A phenylalanine in a surface loop of the high-potential iron-sulfur protein from Thiohalocapsa marks the site this nanobody is designed against. Around it lie a short helix bearing tyrosine and methionine, and loops carrying arginine and lysine.

The target: MNPIDRRKFLFQVAAGASALAMARFVGAEEAKPDLDPNDAYAKAMGFVTDTANADAEKFPKHSMDQSCAKCQLFQAPEGAEKGPCSFFGGRQVPATGWCRNFKPKNAA

The starting nanobody: EVQLVESGGGLVQAGGSLRLSCAASGSISSALNIGWYRQAPGKQRVVVASILSDGDIFYSNSVKGRFTISRDNAKNTVYLQMNSLKPEDTAVYYCWLVTYSGRQYWGQGTQVTVSS

Computed backbone of the complex, before any changes:
Amino acid sequence: MNPIDRRKFLFQVAAGASALAMARFVGAEEAKPDLDPNDAYAKAMGFVTDTANADAEKFPKHSMDQSCAKCQLFQAPEGAEKGPCSFFGGRQVPATGWCRNFKPKNAA
Amino acid sequence: EVQLVESGGGLVQAGGSLRLSCAASGSISSALNIGWYRQAPGKQRVVVASILSDGDIFYSNSVKGRFTISRDNAKNTVYLQMNSLKPEDTAVYYCWLVTYSGRQYWGQGTQVTVSS
């Protein structure tokens, strides 16, 4: 699925829609763009869109049962396919993804 | 609840130095990640530097070797020492913190302007 231009489209539509469209976003959270896997910060943190692709040699604490869906930093409703990650400033990550900052939910 | 207040921004000539400070209203010793973003006019906000809870440090390639991030847990303060400043470093600099619970906090920003 390649909805890549959807994220740029949303921001450009808002900019082209007029000041009225921007005023309607007052007080509401604006969705952040998807985290680009080629972003330098994302790459430094070992971010991958599928946990199976994690670099286990570089990040030996990785395991296949770790994913964004199971991460404390994943700020999305249960069952969501993607959502904001607090570690990446609220940028969207897929539920199947992984990064070195994985922190299991309910890890006391 | 954490409030972040940046200071130390201003106007400086190219080649000069500035030290930014970010004072937190609560302990930063428990932060999962703390660091600095910047946003230049007309550009997206980007990571400049950050300190992870394991002590690992990230610098963007554009500032590596010129900027140094540090923290003082006793003062609940994080610093960004900016040396060899260039006009392209002109931006609003934001302090940013993520807690273990997944909450994030942003400062209001401090302007840095580097004149040629």
């Amino acid at each position: 699925m390649n909805p890549i231009d959807r994220r740029k489209f949303l921001f450009q539509v808002a900019a082209g829609a007029s000041a009225l469209a921007m005023a309607r976003f007052v007080g509401a959270e604006e969705a952040k763009p998807d985290l680009d896997p080629n972003d330098a910060y994302a790459k430094a943190m070992g971010f991958v869109t599928d946990t199976a692709n994690a670099d286990a040699e570089k990040f030996p604490k990785h395991s296949m049962d770790q994913s964004c869906a199971k991460c404390q930093l994943f700020q999305a409703p249960e069952g969501a396919e993607k959502g904001p990650c607090s570690f990446f400033g609220g940028r969207q990550v897929p539920a199947t993804g992984w990064c070195r900052n994985f922190k299991p939910k309910n890890a006391a | 609840e954490v409030q972040l207040v940046e200071s130390g921004g201003g106007l400086v000539q190219a080649g000069g130095s500035l030290r930014l400070s970010c004072a937190a209203s609560g302990s930063i010793s428990s932060a999962l990640n703390i660091g600095w973003y910047r946003q230049a006019p007309g550009k997206q906000r980007v990571v400049v530097a950050s300190i992870l809870s394991d002590g690992d440090i990230f610098y963007s390639n554009s500032v590596k070797g010129r900027f140094t991030i540090s923290r003082d847990n006793a003062k609940n303060t994080v610093y960004l020492q900016m040396n060899s400043l260039k006009p392209e470093d002109t931006a609003v600099y934001y302090c940013w913190l993520v807690t273990y619970s997944g909450r994030q906090y942003w400062g209001q920003g401090t302007q840095v302007t580097v004149s040629s």

All the structures and binding verdicts here are computed predictions, not laboratory measurements. Residues are numbered sequentially along each chain, not by an antibody scheme, and CDR1, CDR2 and CDR3 are the nanobody's binding loops. Each step mutates the current lead, the best design so far, and is compared with it.

Problem: What does aspartate in place of Ser53, in the binder's CDR2, do?

Solution: Predicted binding stays about the same, so serine remains. It has no steady partner, whereas aspartate forms a salt bridge with the target's Lys103. However, the binder's Tyr100 loses its contact with that lysine, so one interaction may simply replace another.

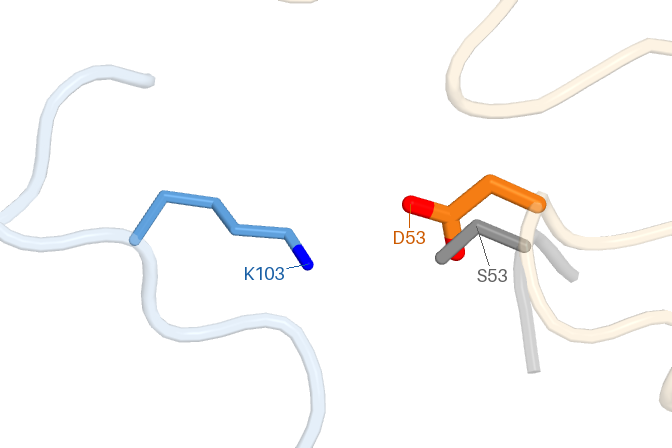
Aspartate in place of Ser53 near Lys103, with the old side chain gray, the new one orange and target residues blue. Only one of the repeated predictions is pictured each time, with dashes for its possible hydrogen bonds; the discussion ignores those that don't recur across predictions.

Problem: How does glycine in place of Tyr100, in CDR3, fare?

Solution: The model sees no real change in binding, and tyrosine stays. Its ring lies against the target's Lys103, while glycine only grazes the target's Gln72. Losing the whole side chain so cheaply suggests that it contributes little here.

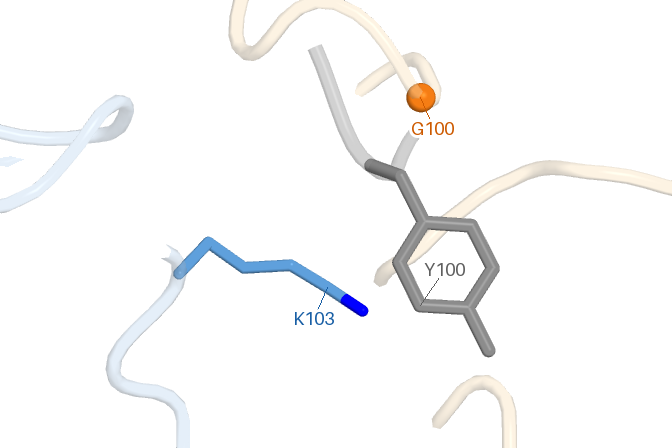
Glycine in place of Tyr100, with the target's Lys103.

Problem: What about glutamine in place of Gly102, also in CDR3?

Solution: This variant is predicted to bind worse and is dropped. Glycine's backbone hydrogen-bonds to the target's Ser86. Glutamine instead rests against the target's Gln72 and Leu73 and hydrogen-bonds to Gln72 and Gln75, while the binder's Ser101 loses its backbone bond to Gln72. The loop's original backbone arrangement seems worth more than the new contacts.

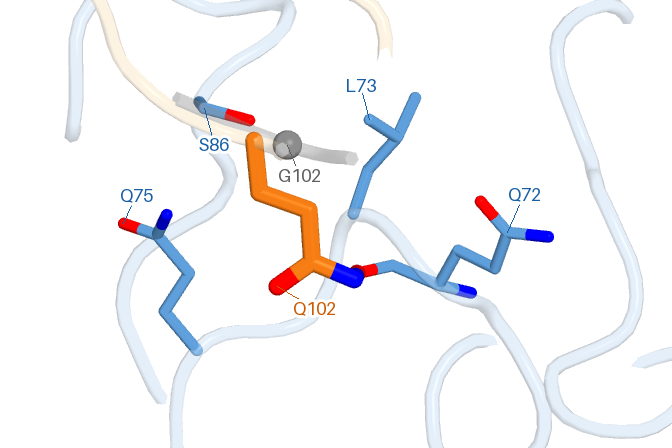
Glutamine in place of Gly102, with the target's Gln72, Leu73, Gln75 and Ser86.

Problem: What follows from tyrosine in place of Asp54 in CDR2, with tryptophan in place of Val98 in CDR3?

Solution: The pair is predicted to bind far worse and is discarded. In the current lead, Asp54 forms a salt bridge with the target's Arg100, and Val98 sits against its Ser86. The variant cannot be placed reliably on the target. Lost charge, added bulk or both could be responsible.

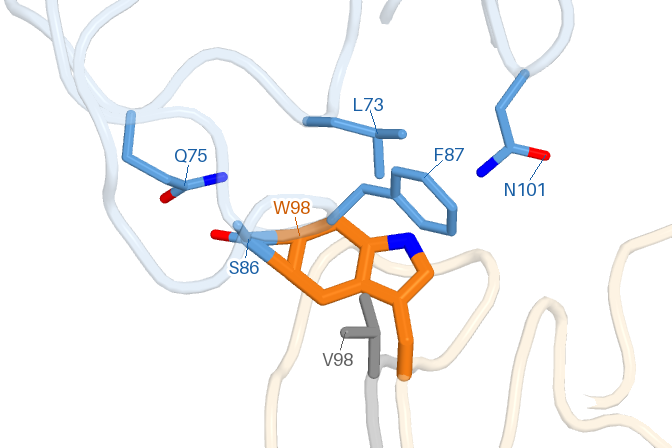
Tryptophan in place of Val98, with the target's Leu73, Gln75, Ser86, Phe87 and Asn101.

Problem: How about glutamate in place of Asp56 in CDR2, with asparagine in place of Arg103 in CDR3?

Solution: Binding is expected to be much the same, and neither is kept. The longer acid preserves the salt bridge to the target's Arg100. The binder's arginine only brushes the target's Ser86, and asparagine finds no steady partner, so little changes at the interface.

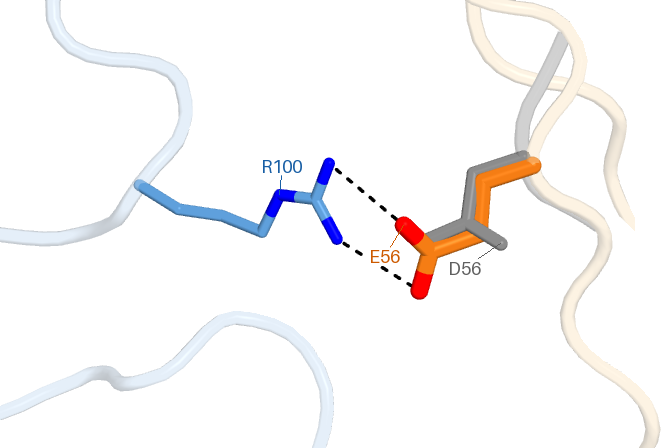
Glutamate in place of Asp56, with the target's Arg100.

Problem: And tyrosine in place of Asp56?

Solution: This design is predicted to bind better and becomes the current lead. The salt bridge to the target's Arg100 gives way to a ring lying against that arginine and the target's Met45. With the binder's Asp54 already supplying an acid, covering nonpolar surface may be more useful in this design.

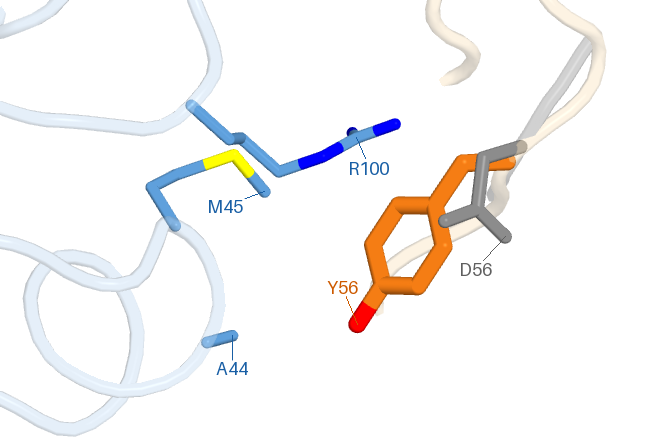
Tyrosine in place of Asp56, with the target's Ala44, Met45 and Arg100.

Problem: What comes of phenylalanine in place of Trp96, at the base of CDR3?

Solution: Predicted binding improves, and Phe96 joins Tyr56 in the current lead. Tryptophan leans on the target's Phe87, whereas phenylalanine meets its Gly89. The smaller ring may fit more comfortably beside this loop, though the contacts alone do not explain the gain.

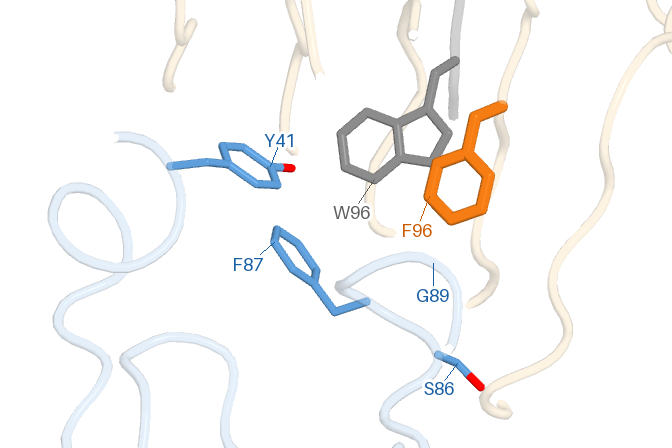
Phenylalanine in place of Trp96, with the target's Tyr41, Ser86, Phe87 and Gly89.

Problem: What happens with aspartate in place of Tyr56, tryptophan in place of Phe96 and valine in place of Tyr100?

Solution: Together they are predicted to bind far worse, so the current lead stands. Asp56 trades the target's Met45 for the Arg100 salt bridge, and Trp96 touches the target's Phe87 as well as Gly89. Val100 only skims the target's Gln72 and Leu73, while the binder's Leu32 takes up contact with Lys103. Undoing both earlier gains is a plausible cause, but valine's share is unknown.

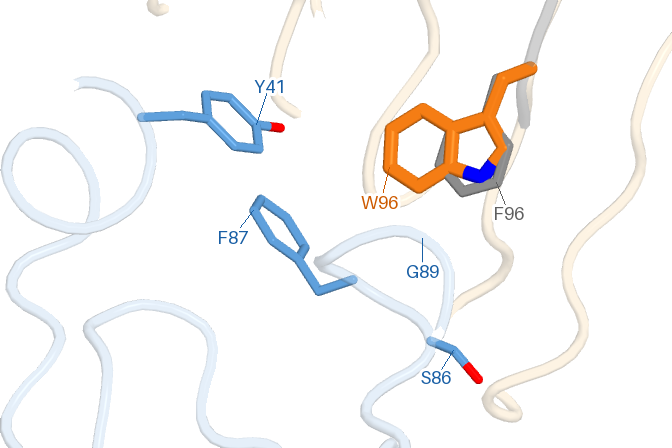
Tryptophan in place of Phe96, the old binder overlaid on the new pose, with the target's Tyr41, Ser86, Phe87 and Gly89.

Problem: How do isoleucine in place of Leu52 and aspartate in place of Ser53 fare together in CDR2?

Solution: The combination is predicted to bind better, and both are carried forward. Like leucine, isoleucine nestles against the target's Met45 and Phe87, while the previously unengaged position 53 now grazes its Lys103. The binder's Asn33 gains a hydrogen bond to the backbone of Phe87. Aspartate alone made no difference earlier, which hints at isoleucine's branched shape, but isoleucine is not tested by itself.

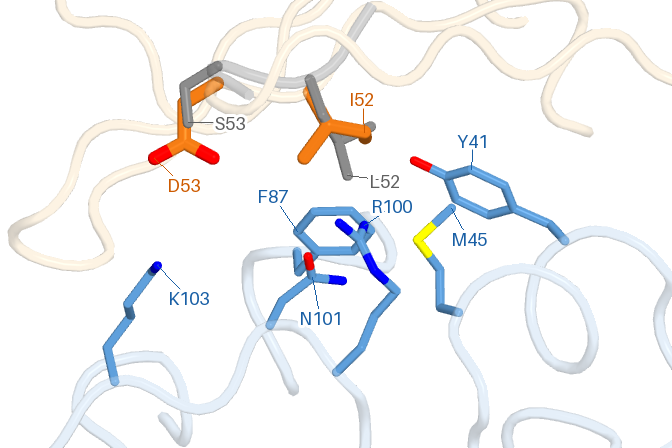
Isoleucine in place of Leu52 and aspartate in place of Ser53, with target residues including Met45, Phe87 and Lys103.

Problem: What does tyrosine in place of Phe58, in CDR2, do?

Solution: The prediction hardly moves, and phenylalanine stays. Either ring lies along the target's helix at Ala40, Tyr41 and Ala44, and the added hydroxyl makes no new bond.

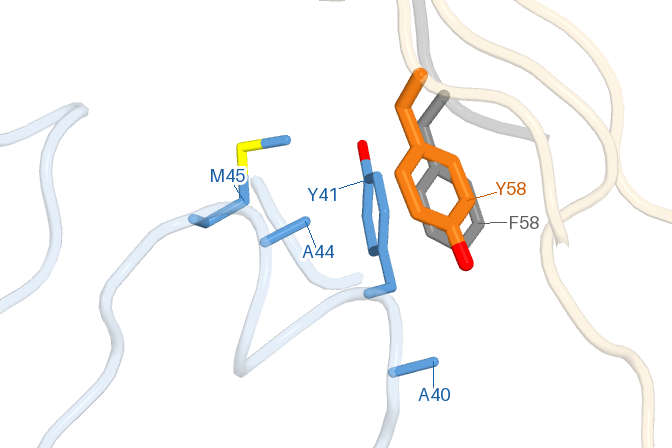
Tyrosine in place of Phe58, with the target's Ala40, Tyr41, Ala44 and Met45.

Problem: What if tyrosine in place of Phe58 comes with two CDR1 mutations, valine in place of Leu32 and valine in place of Ile34?

Solution: The trio is predicted to bind better and becomes the current lead. Leu32 touches the target's Leu73 and Phe87, whereas Val32 touches Leu73 and Lys103. Position 34 has no steady target contact either way, and Tyr58 keeps the same helix contacts. Since tyrosine alone was neutral, the gain probably involves one or both valines, perhaps through how CDR1 settles.

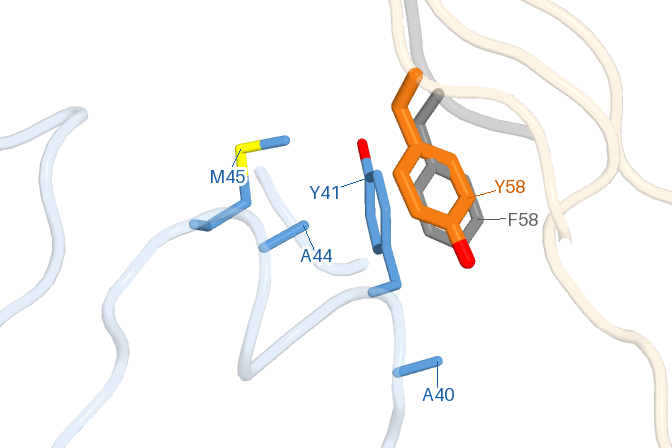
Tyrosine in place of Phe58, with the target's Ala40, Tyr41, Ala44 and Met45.

Problem: How does tryptophan in place of Tyr58 compare?

Solution: It comes out about level in predicted binding, so tyrosine remains. The larger ring keeps the target's Ala40 and Tyr41 but exchanges Ala44 for Met45. A hydrogen bond that the current lead makes from its framework Tyr37 to the target's Arg91 disappears, at no evident net cost.

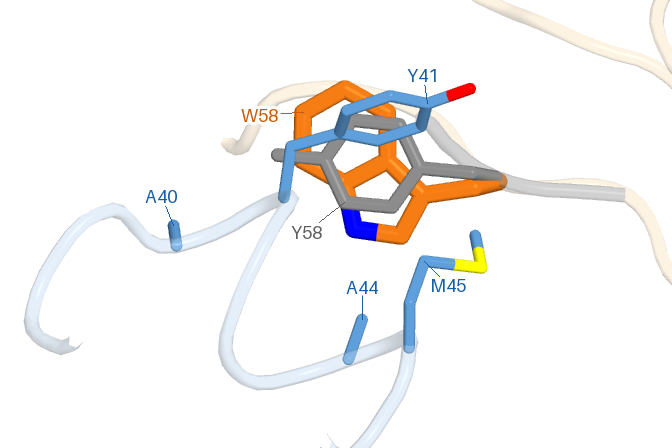
Tryptophan in place of Tyr58, with the target's Ala40, Tyr41, Ala44 and Met45.

Problem: And phenylalanine in place of Tyr58?

Solution: Computed binding is essentially unchanged, as is the current lead. Both rings cover the target's Ala40, Tyr41 and Ala44, further evidence that the hydroxyl is dispensable.

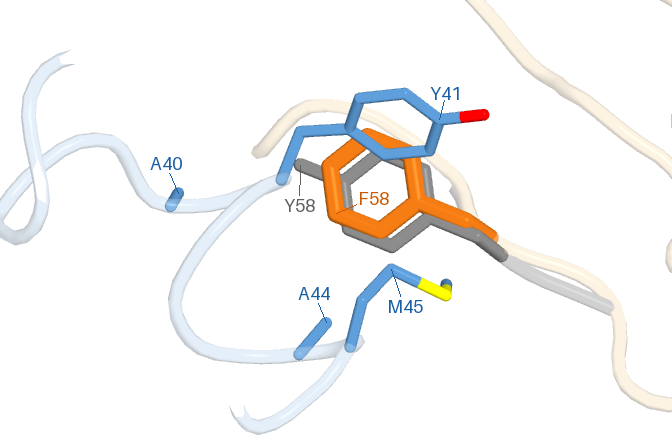
Phenylalanine in place of Tyr58, with the target's Ala40, Tyr41, Ala44 and Met45.

Problem: What does aspartate in place of Tyr56 do in this background?

Solution: The variant is predicted to bind about as well, and Tyr56 is retained. Contact with the target's Met45 is exchanged for the salt bridge to its Arg100. Tyrosine's earlier advantage therefore seems to depend on the rest of the binder.

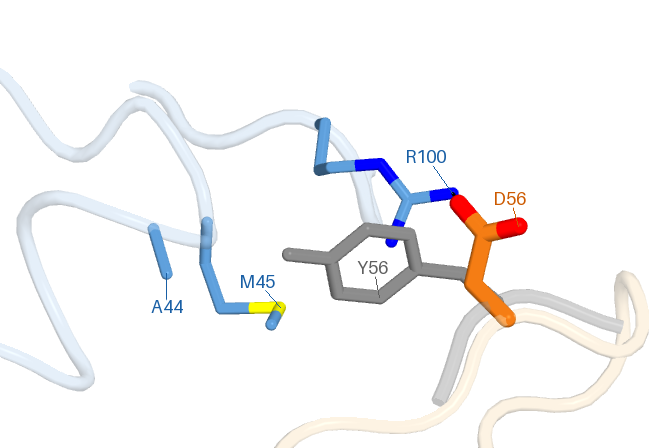
Aspartate in place of Tyr56, with the target's Ala44, Met45 and Arg100.

Problem: What comes of tyrosine in place of Asn33 in CDR1, with isoleucine in place of Phe96 in CDR3?

Solution: Predicted binding is far worse, and both are rejected. The model finds no convincing way to seat this variant. Asn33 normally rests against the target's Phe87 and hydrogen-bonds to its backbone and to the target's Tyr41, while Phe96 by now has no steady target contact. That makes the bulky replacement for asparagine the likelier cause, although isoleucine could also disturb CDR3.

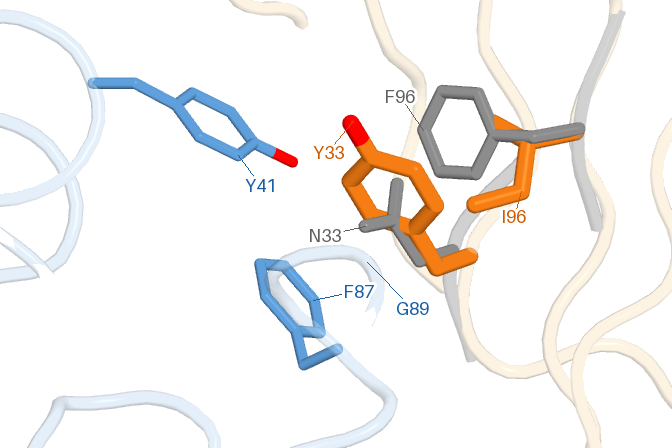
Tyrosine in place of Asn33 and isoleucine in place of Phe96, overlaid on the earlier pose, with the target's Tyr41, Phe87 and Gly89.

Problem: How about threonine in place of Tyr56?

Solution: No clear difference in binding is predicted, so tyrosine stays. Threonine gives up the target's Met45 and only brushes its Arg100, but the binder's Ile52 now reaches that arginine and may compensate.

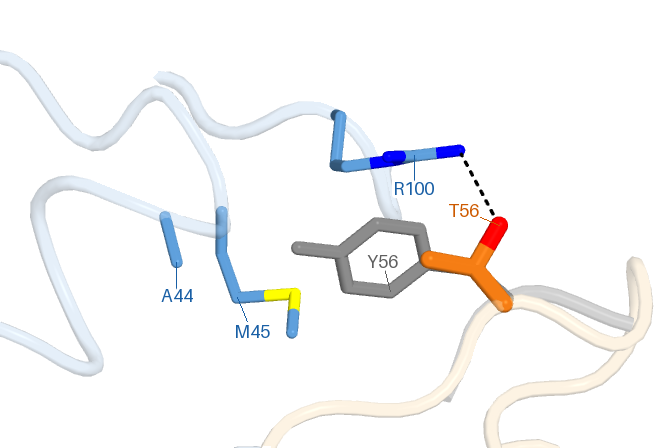
Threonine in place of Tyr56, with the target's Ala44, Met45 and Arg100.

Problem: What follows from leucine in place of Val32, alanine in place of Ile52 and aspartate in place of Tyr56?

Solution: This set is predicted to bind far worse and is dropped. The binder shifts on the target. Ala52 loses the target's Met45 and only grazes Phe87 and Asn101, Leu32 swaps Lys103 for Ser86 and Phe87, and Asp56 leaves Met45 to pair with Arg100.

The binder's Tyr58 picks up Met45, but its Asn33 loses the Phe87 backbone bond, its Tyr37 loses Arg91 and its Asp54 loses Arg100. Since aspartate alone was tolerated, the likeliest cause is the hollow left by alanine, though leucine may contribute.

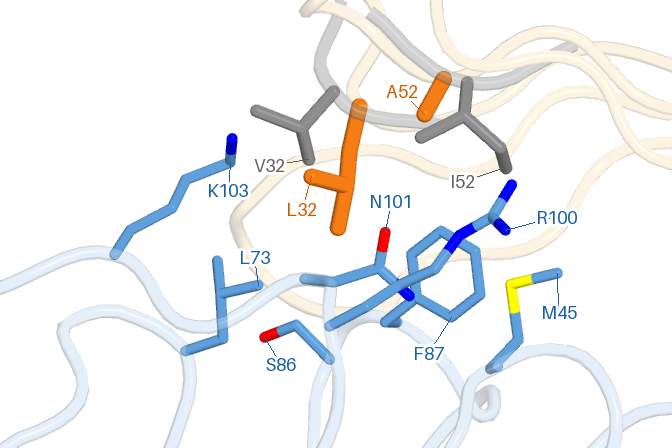
Leucine in place of Val32 and alanine in place of Ile52, with target residues including Met45, Leu73, Phe87 and Lys103.

Problem: What happens with aspartate in place of each of Tyr58, Val98 and Tyr100?

Solution: The model expects far worse binding, and none is kept. No dependable complex emerges. In the current lead, Tyr58 covers the target's helix, Val98 meets its Ser86, and Tyr100 lies against its Lys103 while hydrogen-bonding to the Pro104 backbone. Burying charge against largely uncharged surface is probably costly, but no single aspartate can be blamed.

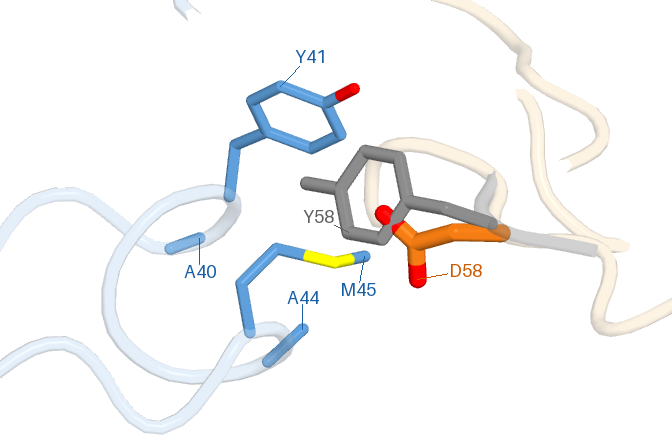
Aspartate in place of Tyr58, overlaid on the earlier pose, with the target's Ala40, Tyr41, Ala44 and Met45.

The best design overall carries Val32, Val34, Ile52, Asp53, Tyr56, Tyr58 and Phe96. It is predicted to bind far better than the starting nanobody, with a confidently modelled interface.

Its sequence: EVQLVESGGGLVQAGGSLRLSCAASGSISSAVNVGWYRQAPGKQRVVVASIIDDGYIYYSNSVKGRFTISRDNAKNTVYLQMNSLKPEDTAVYYCFLVTYSGRQYWGQGTQVTVSS

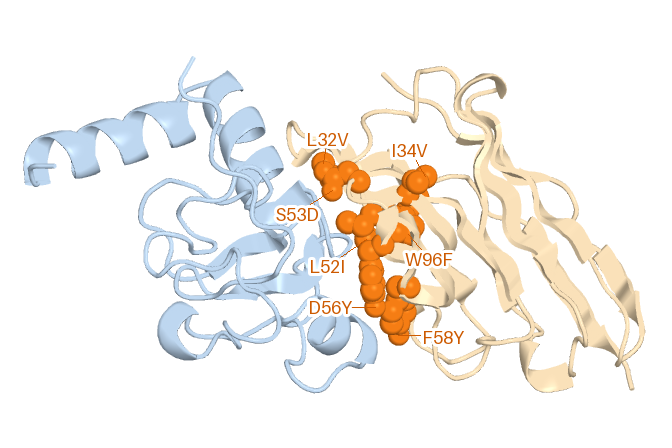
The final complex, with the target pale blue, the binder pale orange and side chains that differ from the start as orange spheres.

The predictions favor a binder that closely covers the target's Tyr41, Met45 and Phe87. That means a compact hydrogen-bonding asparagine at binder position 33, a substantial aliphatic side chain such as isoleucine at 52, and an aromatic ring at 58, where phenylalanine, tyrosine and tryptophan all serve. The binder's framework helps, with Val47 and Ser50 meeting Tyr41 and Tyr37 bonding to Arg91.

Around this core, the favored design pairs its Asp54 with the target's Arg100 and its Asp53 with Lys103, although the latter mutation was neutral alone. It keeps Val98 and Gly102 against the target's Ser86, has phenylalanine rather than tryptophan at 96, and carries valines at 32 and 34. Position 56 is permissive in the later design, and the ring at 100 was dispensable early on.

The predictions argue against glutamine at binder position 102. With less certainty, because these mutations came in groups, they also discourage bulk at 33 and 98, shrinking 52, removing the acid at 54 and placing acids against the uncharged parts of the site.